# Antibody design against a Streptomyces winged-helix domain-containing protein

Target sequence: EPEPEPEPEPEPEVTPGAGGMRLIPDREEGMGVEVLTPDYRRIMEIVAKASGPVMAKDVALALGRENTPAKVEPVRGQLRKLSDRGWLTRTGSGRYLPR

Starting antibody Fv, each chain numbered sequentially: VH: QVQLVQSGAEVKKPGSSVKVSCKASGGTLDIPGLSWVRQAPGQGLEWMGGIPNILGTKNYAQKFQGRVTITADESTSTAYMELSSLRSEDTAVYYCARKSQRIGANFALSIWGQGTMVTVSS VL: DIQMTQSPSTLSASVGDRVTITCRASQSIDFVLAWYQQKPGKAPKLLIYKASSLQSGVPSRFSGSGSGTEFTLTISSLQPDDFATYYCQQSYDYPWTFGGGTKVEIK

Computed backbone of the complex, before any changes:
């Protein structure tokens, strides 16, 4: 019974076109998701297309990850950073939706 | 233009169940974005729930948990809402509604079915 | 649950009047607020999403404003077609909830 290949570790925080800046810039007026790396853009698309506010485990499953703490926690970190930097809103119940 | 067409009115006895259908025509059902909303005569709107996210998230209002089942069949572009153990206070018009697909619309319900009157009487 | 409180519950107005309806959330819902119009015997119709964005096909006399806990729907010059009941709705967190409605009646 072959196990799924381990998912790669999240990439280092590098903002595209910013010469080594953080992967997720603080969102400024007029910024679109195109300034984000492909991995963060995919997370934004998953959240935007959801039927309602989503939990980190929902996003992790949509990314093809196993529903285990080790596989979900990196996605939770990415969602928190997106929320902290103005790309997502985090609700009181720990769910995320587009800002 | 997408239209949501619902099944016809029903009269039910207390304790029974009702299953209301909602079919998309002229476009897609958009199963993840579908919600059911009811309205008792002379009253306001009440969200019941949506089709569970394909990610497994349950989307029912607590008041209906255990009595409501919301499903869909993509091959027929039809969603269903089944409400069991009916009581007289379940008498209402039941609407299906689909969220806006515009990014940033925050799940606002942009397309509504015509409504299905369900009357529960002894 | 997030409670949505509309005021007034009933409003009498004349054609041409400026009408303002308010909606208060029991906790912050950021901008995640929609407004609907409903006429008797008909399904609700989306007017405003994201607190202030006008839905396609909705006349520009309708506008929305607010964020956090306080929101308003304004009809700048009431028309005969606008006599209806209006509902706000939050989709910020589950369960999604509607306000109790505001019926706009002819004076």
């Amino acid at each position: 019974e072959p196990e799924p290949e381990p998912e790669p570790e999240p990439e280092p925080e590098v903002t595209p076109g910013a010469g080594g800046m953080r992967l997720i810039p603080d969102r400024e007026e007029g910024m679109g998701v195109e300034v984000l790396t492909p991995d963060y853009r995919r997370i934004m698309e998953i959240v935007a297309k959801a039927s309602g506010p989503v939990m980190a485990k929902d996003v992790a499953l949509a990314l093809g990850r196993e529903n285990t703490p080790a596989k979900v926690e990196p996605v939770r970190g990415q969602l928190r950073k997106l929320s902290d930097r103005g790309w997502l809103t985090r609700t009181g119940s720990g769910r995320y939706l587009p800002r | 233009q997408v239209q949501l067409v619902q099944s016809g009115a029903e009269v039910k006895k207390p304790g029974s169940s009702v299953k209301v259908s909602c079919k998309a025509s002229g476009g897609t059902l958009d199963i993840p974005g579908l919600s059911w909303v009811r309205q008792a005569p002379g009253q306001g709107l009440e969200w019941m729930g949506g089709i569970p996210n394909i990610l497994g998230t349950k989307n029912y209002a607590q008041k209906f948990q255990g009595r409501v089942t919301i499903t869909a069949d993509e091959s027929t572009s039809t969603a269903y809402m089944e409400l069991s153990s009916l009581r007289s206070e379940d008498t209402a018009v039941y609407y299906c509604a689909r969220k806006s697909q515009r990014i940033g619309a925050n799940f606002a319900l942009s397309i509504w079915g015509q409504g299905t009157m369900v009357t529960v009487s002894s | 649950d997030i409670q949505m409180t509309q005021s007034p519950s009933t409003l009498s107005a004349s054609v041409g009047d400026r009408v303002t309806i308010t909606c208060r959330a029991s906790q912050s819902i950021d901008f995640v607020l929609a407004w609907y119009q409903q006429k008797p015997g008909k399904a609700p119709k989306l007017l405003i999403y994201k607190a202030s964005s006008l839905q396609s096909g909705v006349p520009s006399r309708f506008s929305g404003s607010g964020s956090g806990t306080e929101f308003t729907l304004t009809i700048s010059s009431l028309q005969p077609d606008d006599f209806a009941t209006y509902y706000c709705q939050q989709s910020y967190d589950y369960p999604w909830t509607f306000g109790g409605g505001t019926k706009v009646e002819i004076k």

All structures and effects on binding described here are computational predictions, not measurements.

## The CDR3 loops of both chains

Light-chain S91->Q and Y92->F, both in CDR-L3, are together expected to strengthen the complex. Y92 lies against T89 and T91 on a target strand, and F92, lacking the hydroxyl, keeps that packing and also reaches target L97. S91 only grazes target P53 and L97, and Q91 grazes P53 alone. The pose shifts, and heavy-chain L55 leaves target A62. A nonpolar ring plausibly suits these threonine and leucine side chains, but neither substitution is tested alone. This candidate becomes the template, the design that receives the next substitutions.

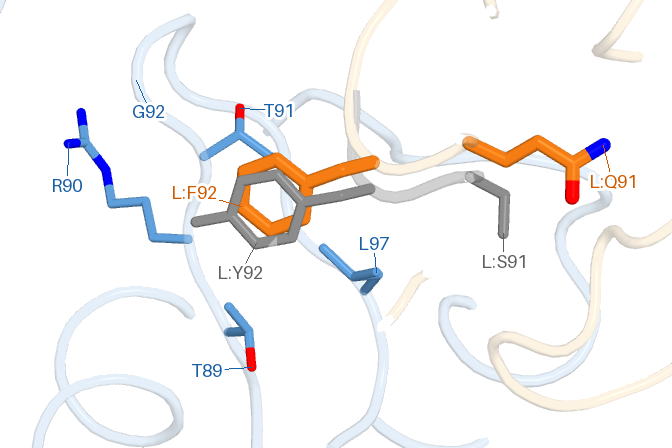
Light-chain Y92->F and S91->Q near target T89, T91 and L97, with old side chains gray, new ones orange and target residues blue. Throughout, dashed lines are the polar contacts of just the one model drawn; the text follows the consensus of the predictions, so the two can differ.

Predicted affinity after heavy-chain I103->E stands below that of the template. In CDR-H3, I103 rests on target A48, in a helix, and on K49. The glutamate makes no lasting contact, even with that lysine. In the shifted pose, heavy-chain L55 regains target A62 and heavy-chain K99 hydrogen-bonds to the backbone of target S51, but these apparently do not make up for the lost nonpolar packing. I103 stays.

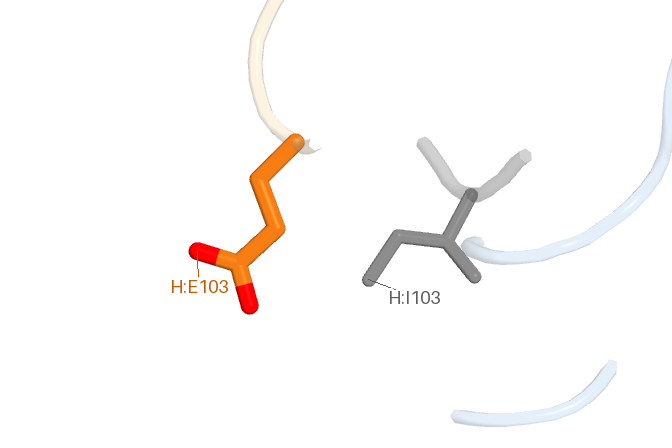
Heavy-chain I103->E, with the old binder laid onto the new pose and no target residue close enough to draw.

If heavy-chain K99->R and light-chain Y94->T are introduced, the predicted verdict for binding is impairment. K99 in CDR-H3 packs against target S51, whereas R99 hydrogen-bonds to the backbone of target A48. Y94 in CDR-L3 covers target P53 and R95, while the small threonine only brushes target S51. The pose moves, and heavy-chain L55 comes off target D58. Aromatic rings pack well against proline and arginine, so losing Y94 is a plausible cause, though the arginine may share the blame. Both substitutions are dropped.

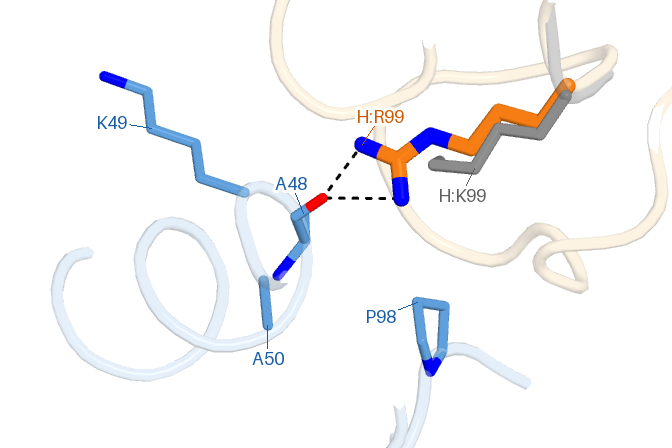
Heavy-chain K99->R near target A48, K49, A50 and P98, with the old binder laid onto the new pose.

Heavy-chain F107->L with light-chain F92->Q is expected to weaken the complex greatly. In the template, F107 in CDR-H3 spans the target's S51, G52 and P53 loop and L97, while F92 covers target T89, T91 and L97. The candidate cannot be placed on the target with any confidence, so its contacts are unknown. Removing both rings around target L97 may strip the interface of its nonpolar center, but their separate shares cannot be judged. The template keeps both.

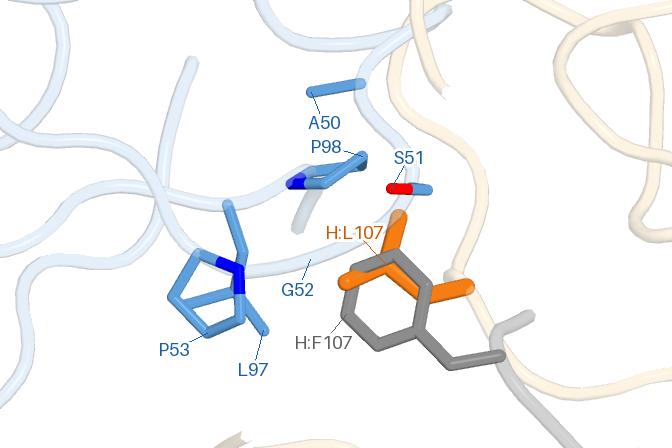
Heavy-chain F107->L near target S51, G52, P53 and L97.

Modelled affinity after heavy-chain I103->D falls below the template's. Like glutamate, aspartate gives up the isoleucine's packing on target A48 and K49 and finds no stable partner. The two results suggest that an acid is a poor replacement for nonpolar surface here, and I103 is retained.

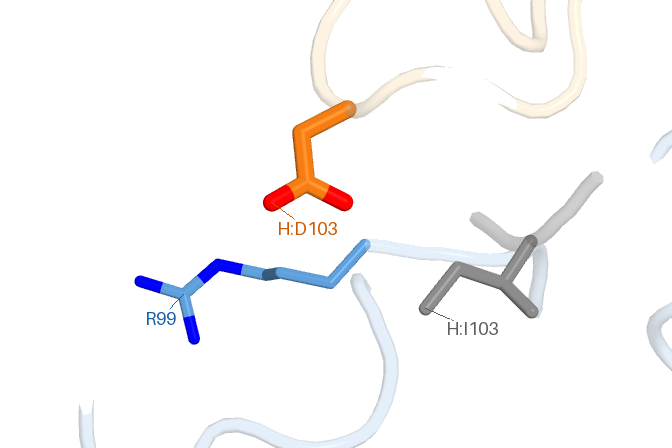
Heavy-chain I103->D near target R99, with the old binder laid onto the new pose.

With light-chain F92->I, the computed verdict for binding is impairment. The isoleucine packs against target R95 instead of T89, T91 and L97. Hydrophobicity alone seems insufficient: tyrosine and phenylalanine both lie across the strand threonines, and the shorter, branched side chain does not. F92 stays.

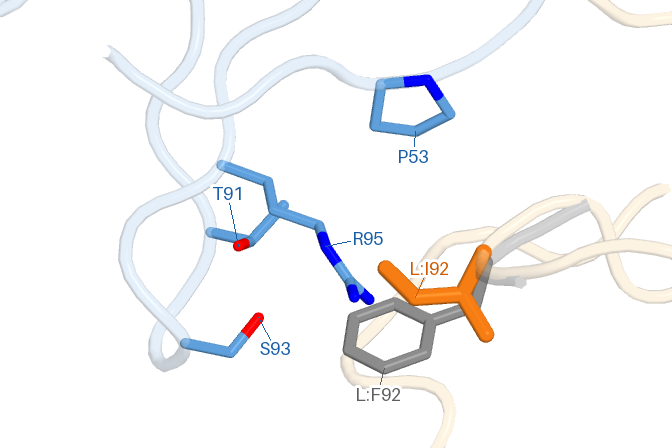
Light-chain F92->I near target P53, T91, S93 and R95, with the old binder laid onto the new pose.

Heavy-chain F107->Y is expected to strengthen the complex. The tyrosine covers the same target residues as the phenylalanine: S51, G52, P53 and L97. The pose adjusts, and the backbone of heavy-chain G33 gains a hydrogen bond to target S51. No bond from the new hydroxyl appears, so the benefit may come indirectly, from how the antibody settles on this loop. This candidate becomes the template.

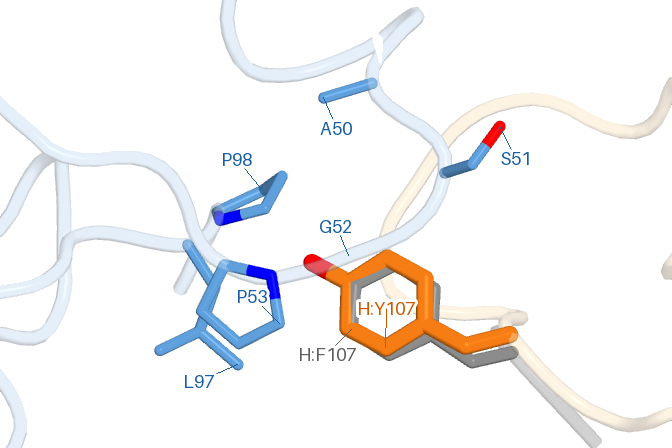
Heavy-chain F107->Y near target S51, G52, P53 and L97.

Predicted affinity after heavy-chain G104->L is lower than the template's. G104 in CDR-H3 forms a backbone-to-backbone hydrogen bond with target A48, and the leucine holds no contact at all. Heavy-chain N59 also loses its hydrogen bond to target R95 and heavy-chain Y107 leaves target P53, although heavy-chain K99 gains a bond to the target S51 backbone. Glycine's small size and flexibility probably let the loop approach the helix closely. G104 is kept.

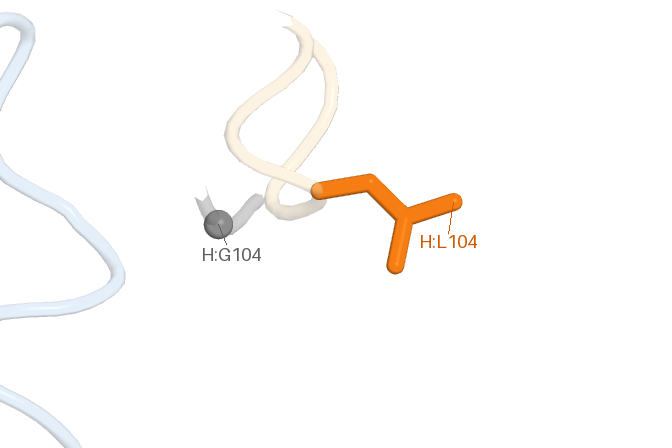
Heavy-chain G104->L, with the old binder laid onto the new pose and no target residue close enough to draw.

## CDR-H2 and the neighboring CDR3 loops

If heavy-chain L55->S and light-chain D93->W are introduced, the predicted verdict is severe impairment. In the template, L55 in CDR-H2 leans on L61 in a target helix. D93 in CDR-L3 packs against target T91 and hydrogen-bonds to T91, S93 and the backbone of G92 and S93. No reliable pose emerges for the candidate. Tryptophan cannot accept hydrogen bonds as a compact carboxylate does, which makes it the likelier cause, though the pairing leaves that unproven. Neither substitution is kept.

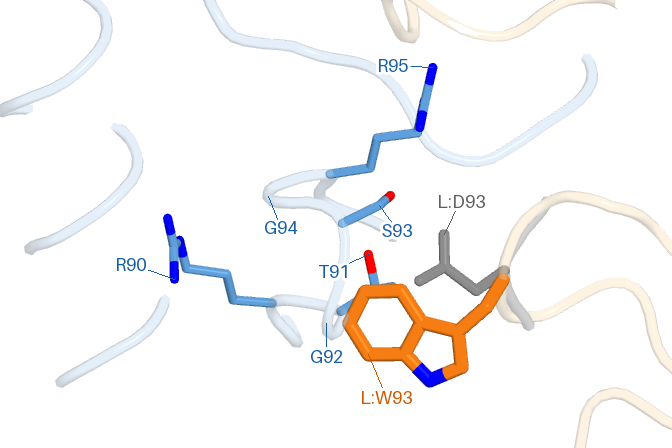
Light-chain D93->W near target T91, G92 and S93, with the candidate laid onto the earlier design's pose.

Heavy-chain L55->W with heavy-chain G104->M is expected to weaken the complex sharply. W55 widens the leucine's contact with target L61 to include A50 and A62, but M104, like L104, forfeits the backbone bond to target A48. Heavy-chain G33 and Y107 both lose their hold on target S51, and heavy-chain N59 its bond to target R95. This fits a need for glycine at 104, although the bulky tryptophan may also disturb the fit. The template stands.

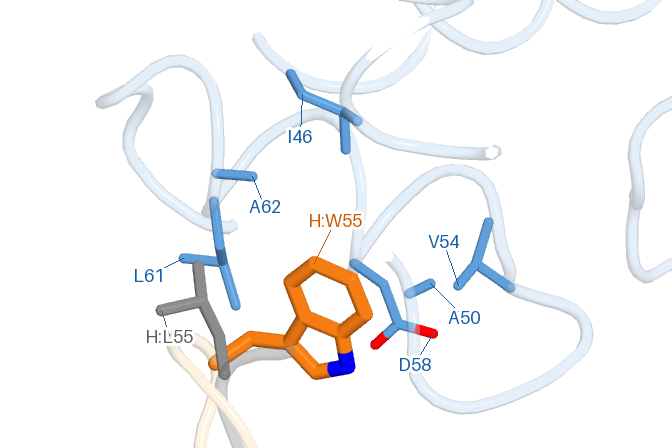
Heavy-chain L55->W near target A50, D58, L61 and A62.

## CDR-L1, CDR-H3 and the target's C-terminal end

Computed affinity after heavy-chain A105->G and light-chain V32->Y stands above that of the template. V32 in CDR-L1 scarcely reaches target L97, whereas Y32 packs against it and hydrogen-bonds to the backbone of target P98. Neighboring light-chain F31 now rests on target R99, while heavy-chain L55 loosens from target L61. In CDR-H3, A105 only skims target P98, and G105 skims P98 and A48. The contacts point to the tyrosine, which offers both a ring and a hydroxyl, but the glycine's contribution is not isolated. Both substitutions enter the template.

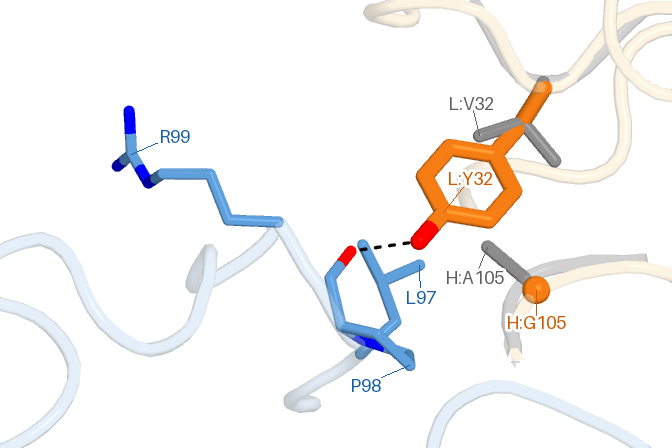
Light-chain V32->Y and heavy-chain A105->G near target L97, P98 and R99.

## CDR-H2 and positions across the other loops

With heavy-chain P52->I and light-chain Y94->S, the modelled verdict is severe impairment. P52 in CDR-H2 has only slight contact with target S51, while I52 makes backbone hydrogen bonds with target S51 and G52. Heavy-chain N53 gains a hydrogen bond to target D58, and heavy-chain I54 and L55 pack against target A62 and L61, respectively. However, S94 abandons target P53 and hardly reaches R95, and light-chain F31 leaves target R99. The gains in CDR-H2 apparently cannot offset losing the tyrosine ring, the proline's rigidity, or both. The candidate is set aside.

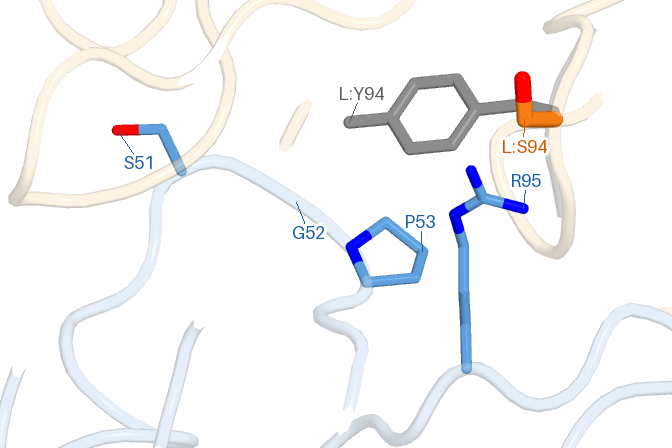
Light-chain Y94->S near target S51, G52, P53 and R95.

Heavy-chain N53->P with light-chain Y94->S is expected to weaken the complex greatly. N53 in CDR-H2 has marginal contact with target D58, and the proline has none that persists. S94 again gives up the ring's packing on target P53 and R95. Proline could distort CDR-H2, but every candidate that shrinks Y94 fares worse, which suggests that the ring matters. The template is unchanged.

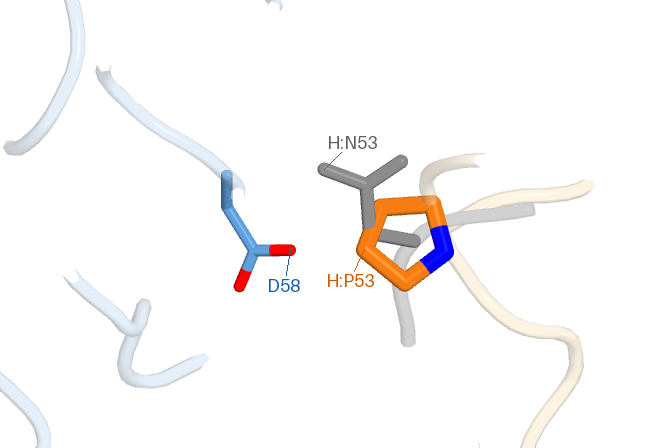
Heavy-chain N53->P near target D58.

Predicted affinity after heavy-chain L109->F and light-chain F31->G stands about level with the template's. Position 109 in CDR-H3 stays off the target with either side chain. G31 loses the phenylalanine's packing on target R99, so that contact seems dispensable, unless F109 compensates indirectly. Neither substitution is adopted.

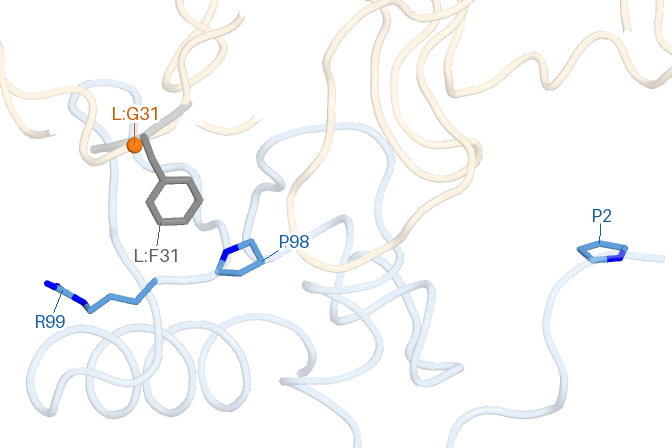
Light-chain F31->G near target P2, P98 and R99.

If heavy-chain L55->R is introduced, the predicted verdict is essentially no change. In this template the leucine only grazes target L61, and the arginine does the same. Tolerance of such different chemistry suggests that the position now contributes little. L55 remains.

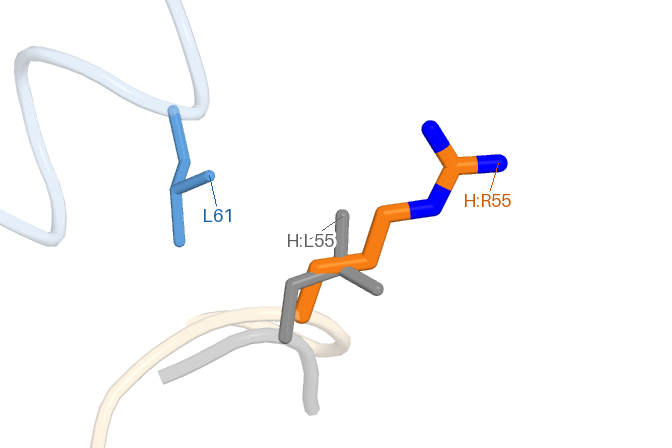
Heavy-chain L55->R near target L61.

Heavy-chain P52->L is expected to weaken the complex. Both residues make only glancing contact with target S51, so the local contacts do not explain the result. Elsewhere, heavy-chain L55 regains its packing on target L61, and light-chain D93 loses its bond to the backbone of target G92. Since the isoleucine candidate also fares worse, the proline may serve to hold CDR-H2 in shape. It is retained.

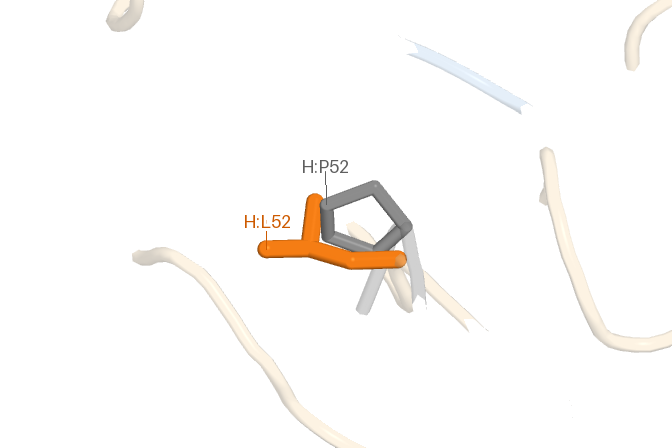
Heavy-chain P52->L, with no target residue close enough to draw.

Modelled affinity after heavy-chain P32->Y and T57->I stands far below the template's. P32 in CDR-H1 only brushes target S51, while Y32 hydrogen-bonds to it through its backbone. T57 in CDR-H2 lightly touches target M55, K57, D58 and R95, and I57 keeps only a slight contact with D58. Light-chain D93 again loses its bond to the target G92 backbone. These small changes do not account for so large a drop, though altered loop shape or a nonpolar side chain beside charged residues might contribute. Both substitutions are dropped.

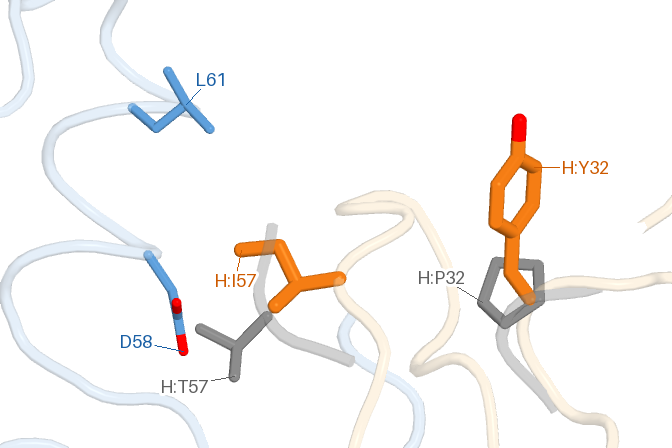
Heavy-chain T57->I and P32->Y near target D58 and L61, with the old binder laid onto the new pose.

## The whole interface

The best design carries light-chain V32->Y, S91->Q and Y92->F with heavy-chain A105->G and F107->Y. It is predicted to bind far better than the starting antibody, and its interface is modelled with confidence.

Final sequence: VH: QVQLVQSGAEVKKPGSSVKVSCKASGGTLDIPGLSWVRQAPGQGLEWMGGIPNILGTKNYAQKFQGRVTITADESTSTAYMELSSLRSEDTAVYYCARKSQRIGGNYALSIWGQGTMVTVSS VL: DIQMTQSPSTLSASVGDRVTITCRASQSIDFYLAWYQQKPGKAPKLLIYKASSLQSGVPSRFSGSGSGTEFTLTISSLQPDDFATYYCQQQFDYPWTFGGGTKVEIK

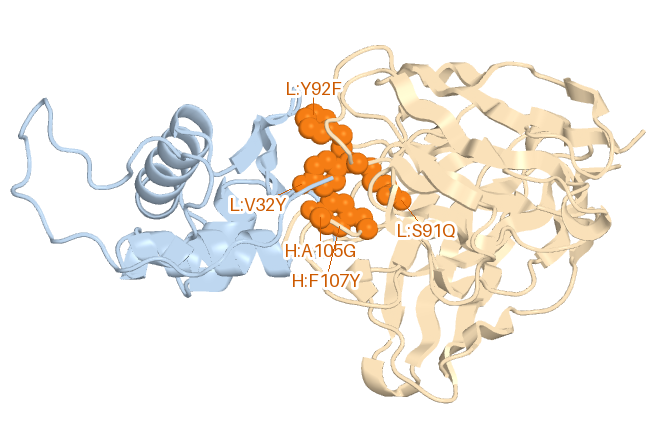
The final complex, with the target pale blue, the binder pale orange and side chains that differ from the start as orange spheres.

The predictions favor aromatic side chains across the target's S51 to P53 loop and its strands. Heavy-chain Y107 covers target S51, G52 and P53, supported by heavy-chain K99 on S51 and light-chain W96 on G52 and P53. Light-chain Y94 spans target P53 and R95, and light-chain F92 spans target T89, T91 and L97. Light-chain Y32 adds packing on target L97 and a hydrogen bond to the P98 backbone.

Around these rings, the modelled interface uses small polar side chains: light-chain D93 at the target's T91 to S93 turn, light-chain D30 at target T89, and heavy-chain N59 at target R95. D30, N59 and W96 are never varied, so their importance is inferred from contacts alone. Heavy-chain 55 and light-chain 31 appear more tolerant.

The predictions favor keeping heavy-chain I103, G104 and P52. They disfavor acids at heavy-chain 103, bulk at heavy-chain 104 and loss of the ring at light-chain 92. On the weaker evidence of paired substitutions, they also disfavor shrinking light-chain Y94, placing tryptophan at light-chain 93, removing the ring at heavy-chain 107 and replacing heavy-chain P32 and T57 together. Extra contacts between CDR-H2 and the target's helix are not worth pursuing at the expense of the central rings and their hydrogen-bonding neighbors.